Student: The binder covers a helical surface of a bacterial GatB/YqeY domain-containing protein, where leucines and alanines lie among charged and polar side chains.

The target sequence is: MLREELQKALRSAADAGDSRSAATLRLVLAALAQRDREARAAGAPGDLDDEAIRDLLREMIAQRRADIRRCEASARLEEAEREAEEIRVLERFLPTRLSEQELDAAVDQAIAELSARSLKDAGRVMALLKERYNGRIDPGAAKKRVCARLST

The starting minibinder, 71 residues long, is: MNEEAQEVYAEFGAGLTEEEKKALRYFDRRTVGMLFRYIEEALEKGEKFTREDMHDLFEQGFYRFLRRLSQ

Structure prediction before any mutation:
Amino acid sequence: MLREELQKALRSAADAGDSRSAATLRLVLAALAQRDREARAAGAPGDLDDEAIRDLLREMIAQRRADIRRCEASARLEEAEREAEEIRVLERFLPTRLSEQELDAAVDQAIAELSARSLKDAGRVMALLKERYNGRIDPGAAKKRVCARLST
Amino acid sequence: MNEEAQEVYAEFGAGLTEEEKKALRYFDRRTVGMLFRYIEEALEKGEKFTREDMHDLFEQGFYRFLRRLSQ
């Protein structure tokens, strides 16, 4: 399913002459093929399921975010923007992040559901948010909101 | 290795210092192999690559790695 979506997106990018997006998608497909080969060599079936593919995408995004931090520290801003473009291509295949308003509502709802009253409950609230929204929440932004609400 | 892929790779290689070439051979052999295998399989299926396609694929795939080594 997601593998087919990636292949379709590659074909569309190639047909449009969007060589940078096509390159990013080809890297995903090449990495998937390598992961499949490694799994088969280790005796496993080899075909990554959709969640394993999403994990690969998150790894690729994390790598590029680290590269952006290095570029920004060295004032290489055009290079950082190219990395950000690659991230946007990858993010198309992951769930959309919550808006600020949606994040505020999600935090309030989780606190209410768990009857969280103090900072000792923050871990439970964060665990619920991660389970419910898996990958749609910036953990730092969520933790900031949870801690602010539970401190008062 | 396909002649189109060899031409793009040779163009990148011509622009590298000797230190960068040595580092590429030592650290990036697995990444280069992964990319070449992907390209060879895609060409066997009839996929066409422009020069820009090959440039961007190698730039995103391993030239980023070379830049980190030169930092």

How should I read the results?

Tutor: The structures are computed rather than measured, so take every effect on binding as a prediction.

Student: What happens with D56S/Q60A, in the binder's third helix?

Tutor: Predicted binding is greatly reduced. Binder D56 hydrogen-bonds to target S19 and rests against R20, while binder Q60 hydrogen-bonds to target T24 and the backbone of R20. With serine and alanine, the binder has no reliable placement. The shorter side chains probably cannot maintain that polar network, though their separate effects are unknown.

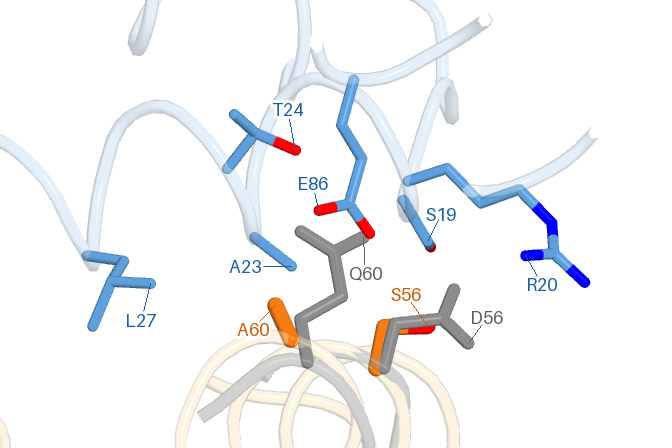
D56S/Q60A is shown with old side chains in gray, new ones in orange, and target residues, including S19, R20 and T24, in blue. Only one of the repeated predictions is pictured each time, with dashes for its possible hydrogen bonds; the description keeps to bonds found in a majority of the models.

Student: And R37K, in the second helix?

Tutor: Predicted binding is about unchanged. The binder's arginine lies against the target's own R37, putting like charges close together. Lysine touches the same residue and is still positive, which may be why little changes. The starting design stays.

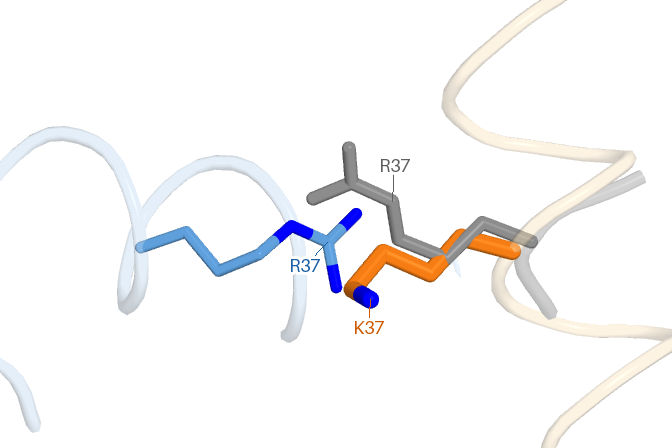
Binder substitution R37K is shown beside target R37.

Student: What about E47K/R67I?

Tutor: That pair is predicted to be very harmful. Binder E47, in a loop, forms a salt bridge with target R26, and binder R67, in the third helix, forms one with target E79. The variant cannot be positioned with confidence. Reversing one charge and removing the other plausibly costs both attractions.

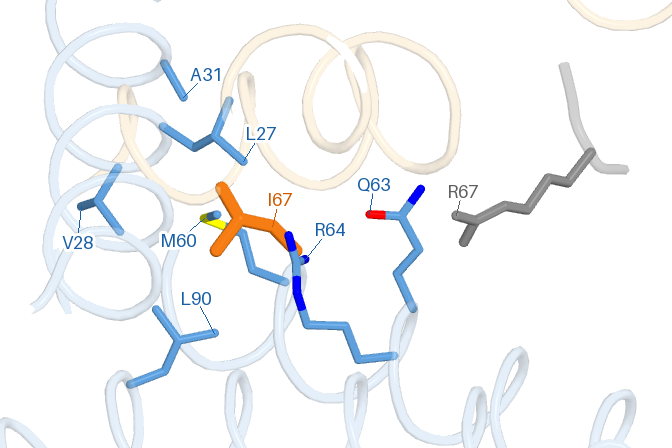
R67I is overlaid on the earlier design's pose, with target residues including M60, Q63 and R64.

Student: How does R30Y/L57R fare?

Tutor: Predicted affinity decreases sharply. Binder R30, in the second helix, pairs with target E38, and binder L57, in the third, nestles against target A23, R26 and L27. No dependable arrangement emerges for the variant. Arginine seems poorly suited to a largely nonpolar patch beside a positive charge, but the loss of R30 could matter too.

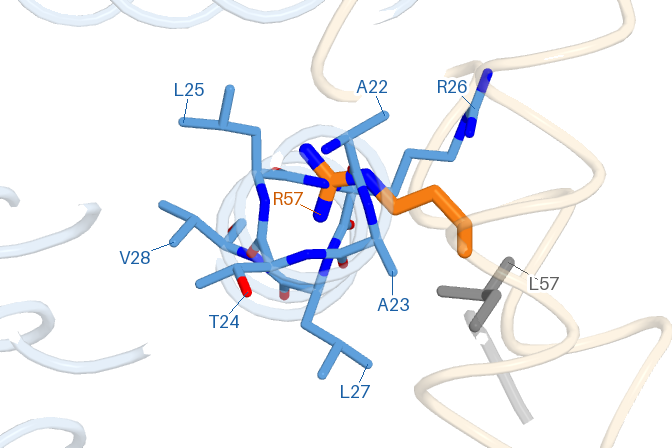
L57R is laid onto the earlier design's pose, with target residues including A23, R26 and L27.

Student: What does G61A do in the third helix?

Tutor: It is predicted to boost binding. Glycine only grazes target L27, whereas alanine sets a methyl group against it. That nonpolar contact, perhaps helped by alanine's preference for helices, is the likely reason. The G61A variant becomes the best design so far.

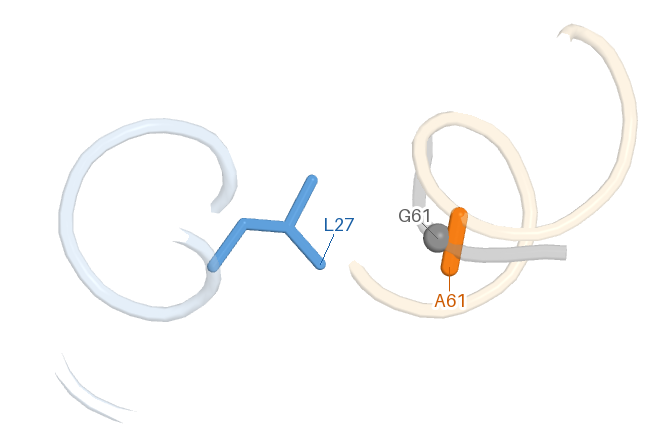
G61A is shown with target L27.

Student: On that background, what about L57P/R64N?

Tutor: Predicted binding is severely reduced. Binder L57 covers the patch around target L27, and binder R64 forms salt bridges with target D67, E83 and E86, despite lying near the target's R64. The variant's placement is uncertain. Proline may distort the third helix, and neutral asparagine cannot form salt bridges, so either could be responsible.

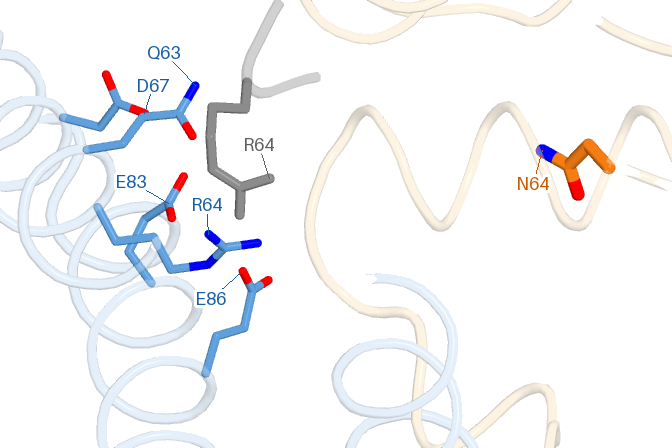
R64N is superimposed on the earlier design's pose, with target Q63, R64, D67, E83 and E86.

Student: And R64F by itself?

Tutor: It is predicted to diminish binding. The arginine's salt bridges disappear, and phenylalanine merely brushes target Q63, D67 and R70. The ring apparently gains too little among these polar neighbors to compensate, so the binder keeps R64.

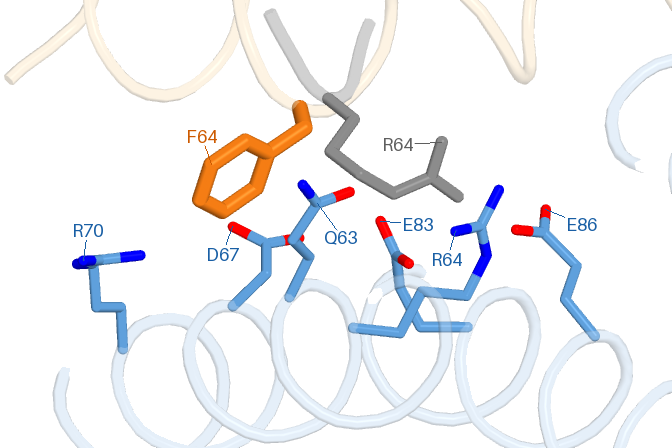
R64F is shown with target Q63, R64, D67, R70, E83 and E86.

Student: What comes of Y63K/R67W, both in the third helix?

Tutor: Predicted affinity increases. Binder Y63 has no consistent partner, but lysine reaches target E83 and E86 to form salt bridges, although it also approaches the positive R20. Binder R67, by now paired with target D67 and E83, gives way to a tryptophan lying against target C71 and E79. Charge pairing, the broad ring or both may explain the gain. Both substitutions are carried forward.

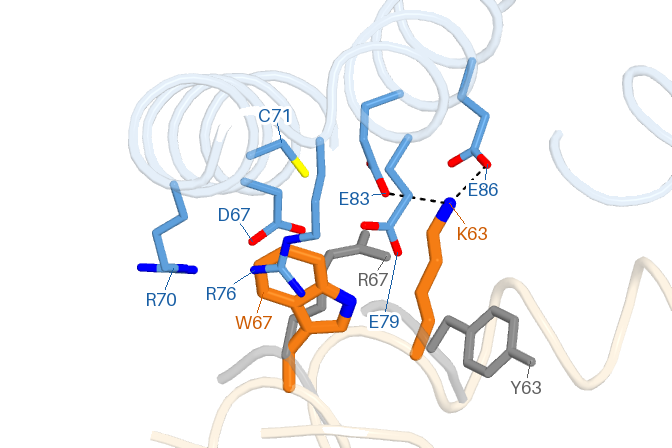
Y63K/R67W is shown with target residues including D67, C71, E79, E83 and E86.

Student: What about E47F/E52L?

Tutor: It is predicted to diminish binding greatly, and is not kept. Binder E47 loses its salt bridge with target R26, and phenylalanine only skims target R11. Binder E52, in the third helix, has a glancing contact with target S19, while leucine finds no steady partner. Binder D56 also loses its snug fit against target S19 and R20. The lost salt bridge is a reasonable suspect, but this trial does not isolate it.

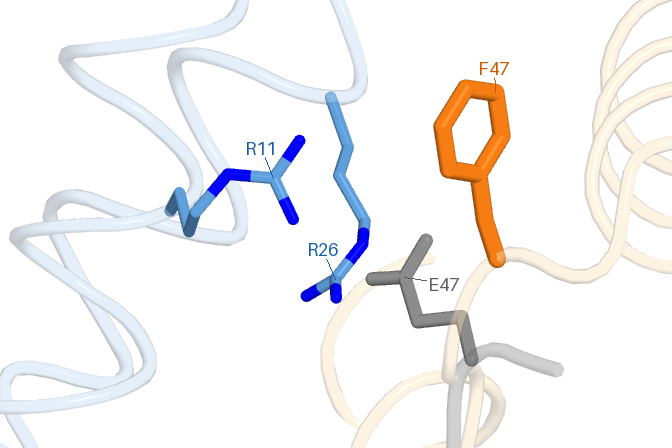
E47F is shown with target R11 and R26.

Student: And Y38Q, in the second helix?

Tutor: Predicted affinity decreases steeply. The tyrosine lies across target R26, L29 and A30. Glutamine still touches L29 and A30 and hydrogen-bonds to the R26 backbone, but the binder shifts, and its R37 loses contacts with target Q34 and R37. I infer that the bulky ring seats this helix better than a flexible amide can. Y38 stays.

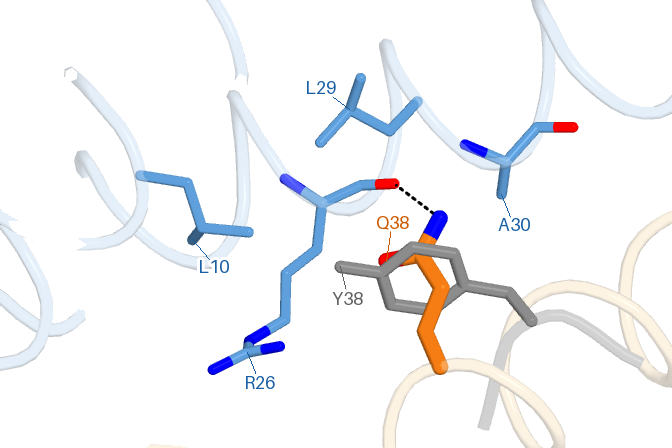
Y38Q is shown with target L10, R26, L29 and A30.

Student: What does R64F do in the best design so far, with K63 and W67 present?

Tutor: Here predicted binding is improved. Binder R64 gives up salt bridges with target D67 and E83, along with its closeness to the target's R64. This time phenylalanine settles against target L56, E59, M60 and Q63, where leucine and methionine offer nonpolar surface suited to a ring. Only Y63K/R67W distinguishes this from the earlier R64F trial, so that pair presumably lets the ring reach a different site. F64 is carried forward.

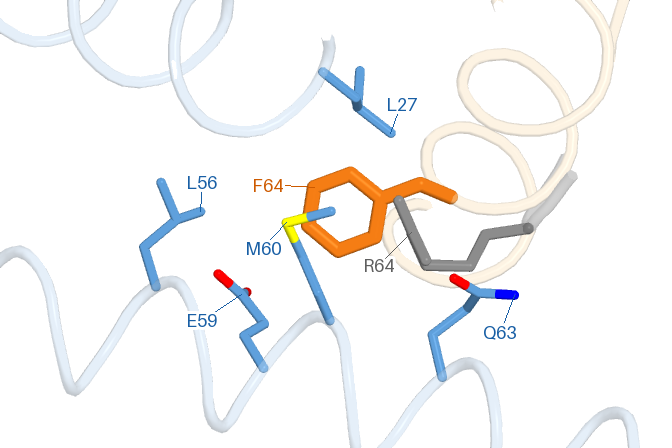
R64F is shown with the old binder laid onto the new pose, beside target L27, L56, E59, M60 and Q63.

Student: How about M34D/Q60K, in the second and third helices?

Tutor: The pair is predicted to be helpful. Binder M34 rests on target A30, A31 and Q34. Aspartate instead hydrogen-bonds to target Q34 and forms a salt bridge with R37, though it lies near the negative E38. Binder Q60 hydrogen-bonds to target R20, T24, R64 and E86. Lysine trades those bonds for a salt bridge with E86 and lies along A23 and L27, despite the nearby target R64. The new charge pairs may outweigh the repulsions, but neither substitution can be credited alone. Both are kept.

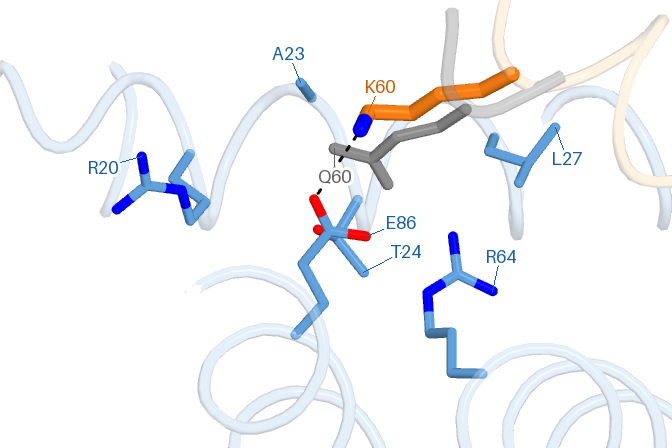
Q60K is shown with target R20, A23, T24, L27, R64 and E86.

Student: What follows from D34Y/W67E?

Tutor: Predicted binding is drastically reduced. Binder D34 engages target Q34 and R37, and binder W67 now leans on target E59, A62 and Q63. With both replaced, no trustworthy pose is found. Tyrosine cannot keep the salt bridge, and glutamate would swap a broad ring for a negative charge near target E59, so both could contribute.

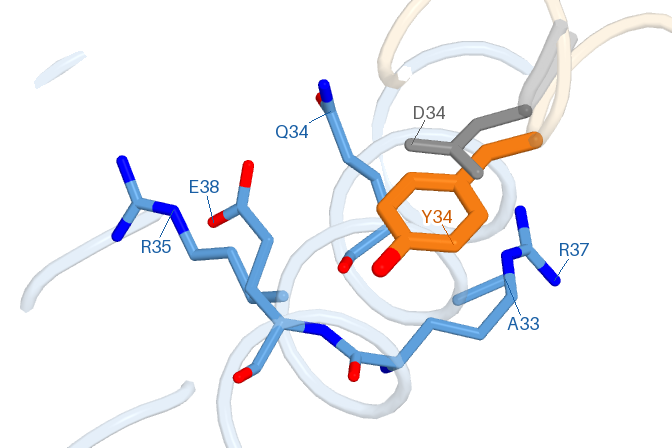
D34Y is overlaid on the earlier design's pose, with target residues including Q34, R37 and E38.

Student: And A61I/K63N?

Tutor: This is predicted to be very harmful. Binder A61 by now touches target L27 only lightly, and isoleucine makes fuller contact. Binder K63 loses salt bridges with target D67 and E83, while asparagine hardly reaches target Q63. The binder shifts, and its R30 and D34 lose their hold on target Q34. The bulkier isoleucine might push it out of place, although the lost charge could also contribute.

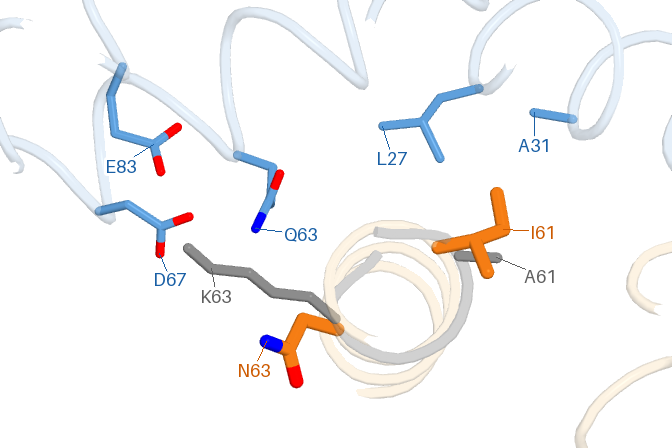
A61I/K63N is shown with target L27, A31, Q63, D67 and E83.

Student: What about R37V?

Tutor: Predicted affinity stays about level. Valine touches target R37 without the like-charge encounter that the binder's arginine has there. Those contacts do not explain the lack of a gain. The arginine is retained.

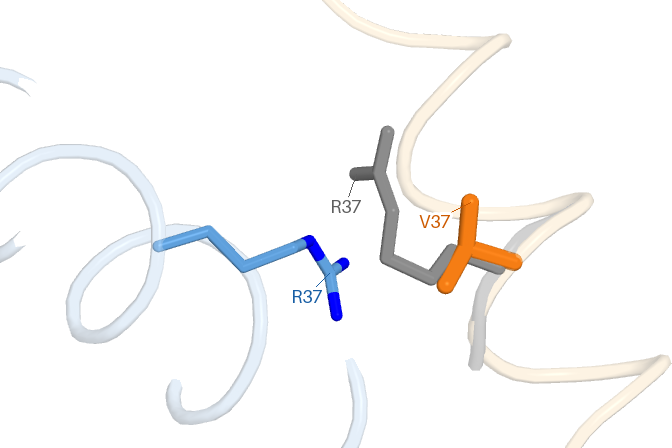
Binder substitution R37V is shown beside target R37.

Student: And K48Y, in the loop?

Tutor: It is predicted to be harmless, with no clear benefit, so K48 stays. Lysine and tyrosine both make a backbone hydrogen bond with target R26, which probably explains why the side chain matters little.

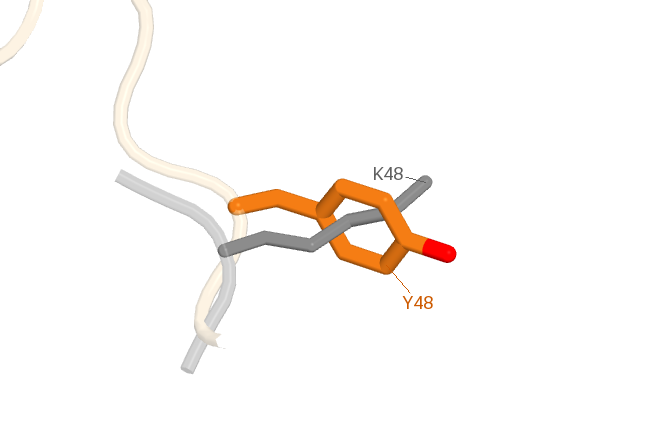
K48Y is shown with no target residue close enough to be drawn.

Student: What does K63S do?

Tutor: Predicted binding is essentially unchanged, and the binder keeps K63. The lysine's salt bridges with target D67 and E83 are replaced by hydrogen bonds between serine and target Q63, which may compensate. A positive charge therefore seems dispensable here. That casts more suspicion on A61I in the A61I/K63N trial, though asparagine need not behave like serine.

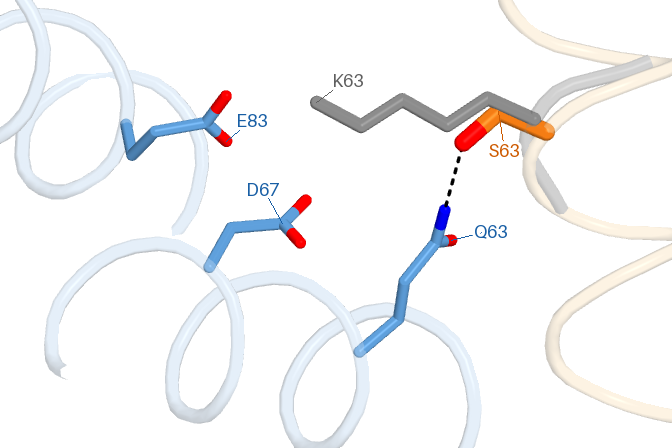
K63S is shown with target Q63, D67 and E83.

Student: Which design is best overall?

Tutor: The one carrying M34D/Q60K/G61A/Y63K/R64F/R67W. Its predicted binding is greatly improved over the start, and its interface is modeled with confidence.

Its sequence is: MNEEAQEVYAEFGAGLTEEEKKALRYFDRRTVGDLFRYIEEALEKGEKFTREDMHDLFEKAFKFFLWRLSQ

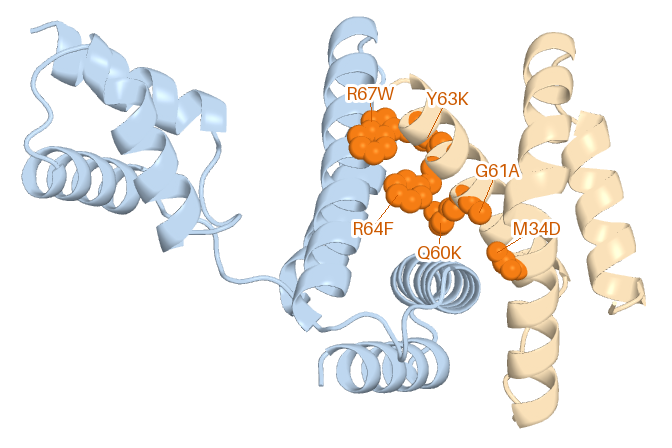
The whole final complex is shown with the target in pale blue, the binder in pale orange, and side chains that differ from the start as orange spheres.

Student: So what does this target want from a binder?

Tutor: The predictions favor nonpolar contacts bordered by matching charges. Binder Y38 puts an aromatic ring on target L29 and A30, while binder L57 and the small A61 face target L27. Binder F64 meets target L56 and M60, with binder W67 alongside on target E59, A62 and Q63. That phenylalanine is favored only once Y63K/R67W is present.

Around these, the predictions favor an acidic binder residue at 34, facing target R37, together with lysine at 60, facing target E86. Binder F49 and D53 meet target R26, the aspartate through a salt bridge. Binder position 63 accepts lysine or serine, and positions 37 and 48 tolerate the replacements tried.

The clearest thing to avoid is replacing Y38 with glutamine. The predictions also disfavor variants with arginine or proline at 57, those that give up E47, and the pairs D56S/Q60A, D34Y/W67E and A61I/K63N. All of these change two positions at once, so the blame for any single substitution remains an inference.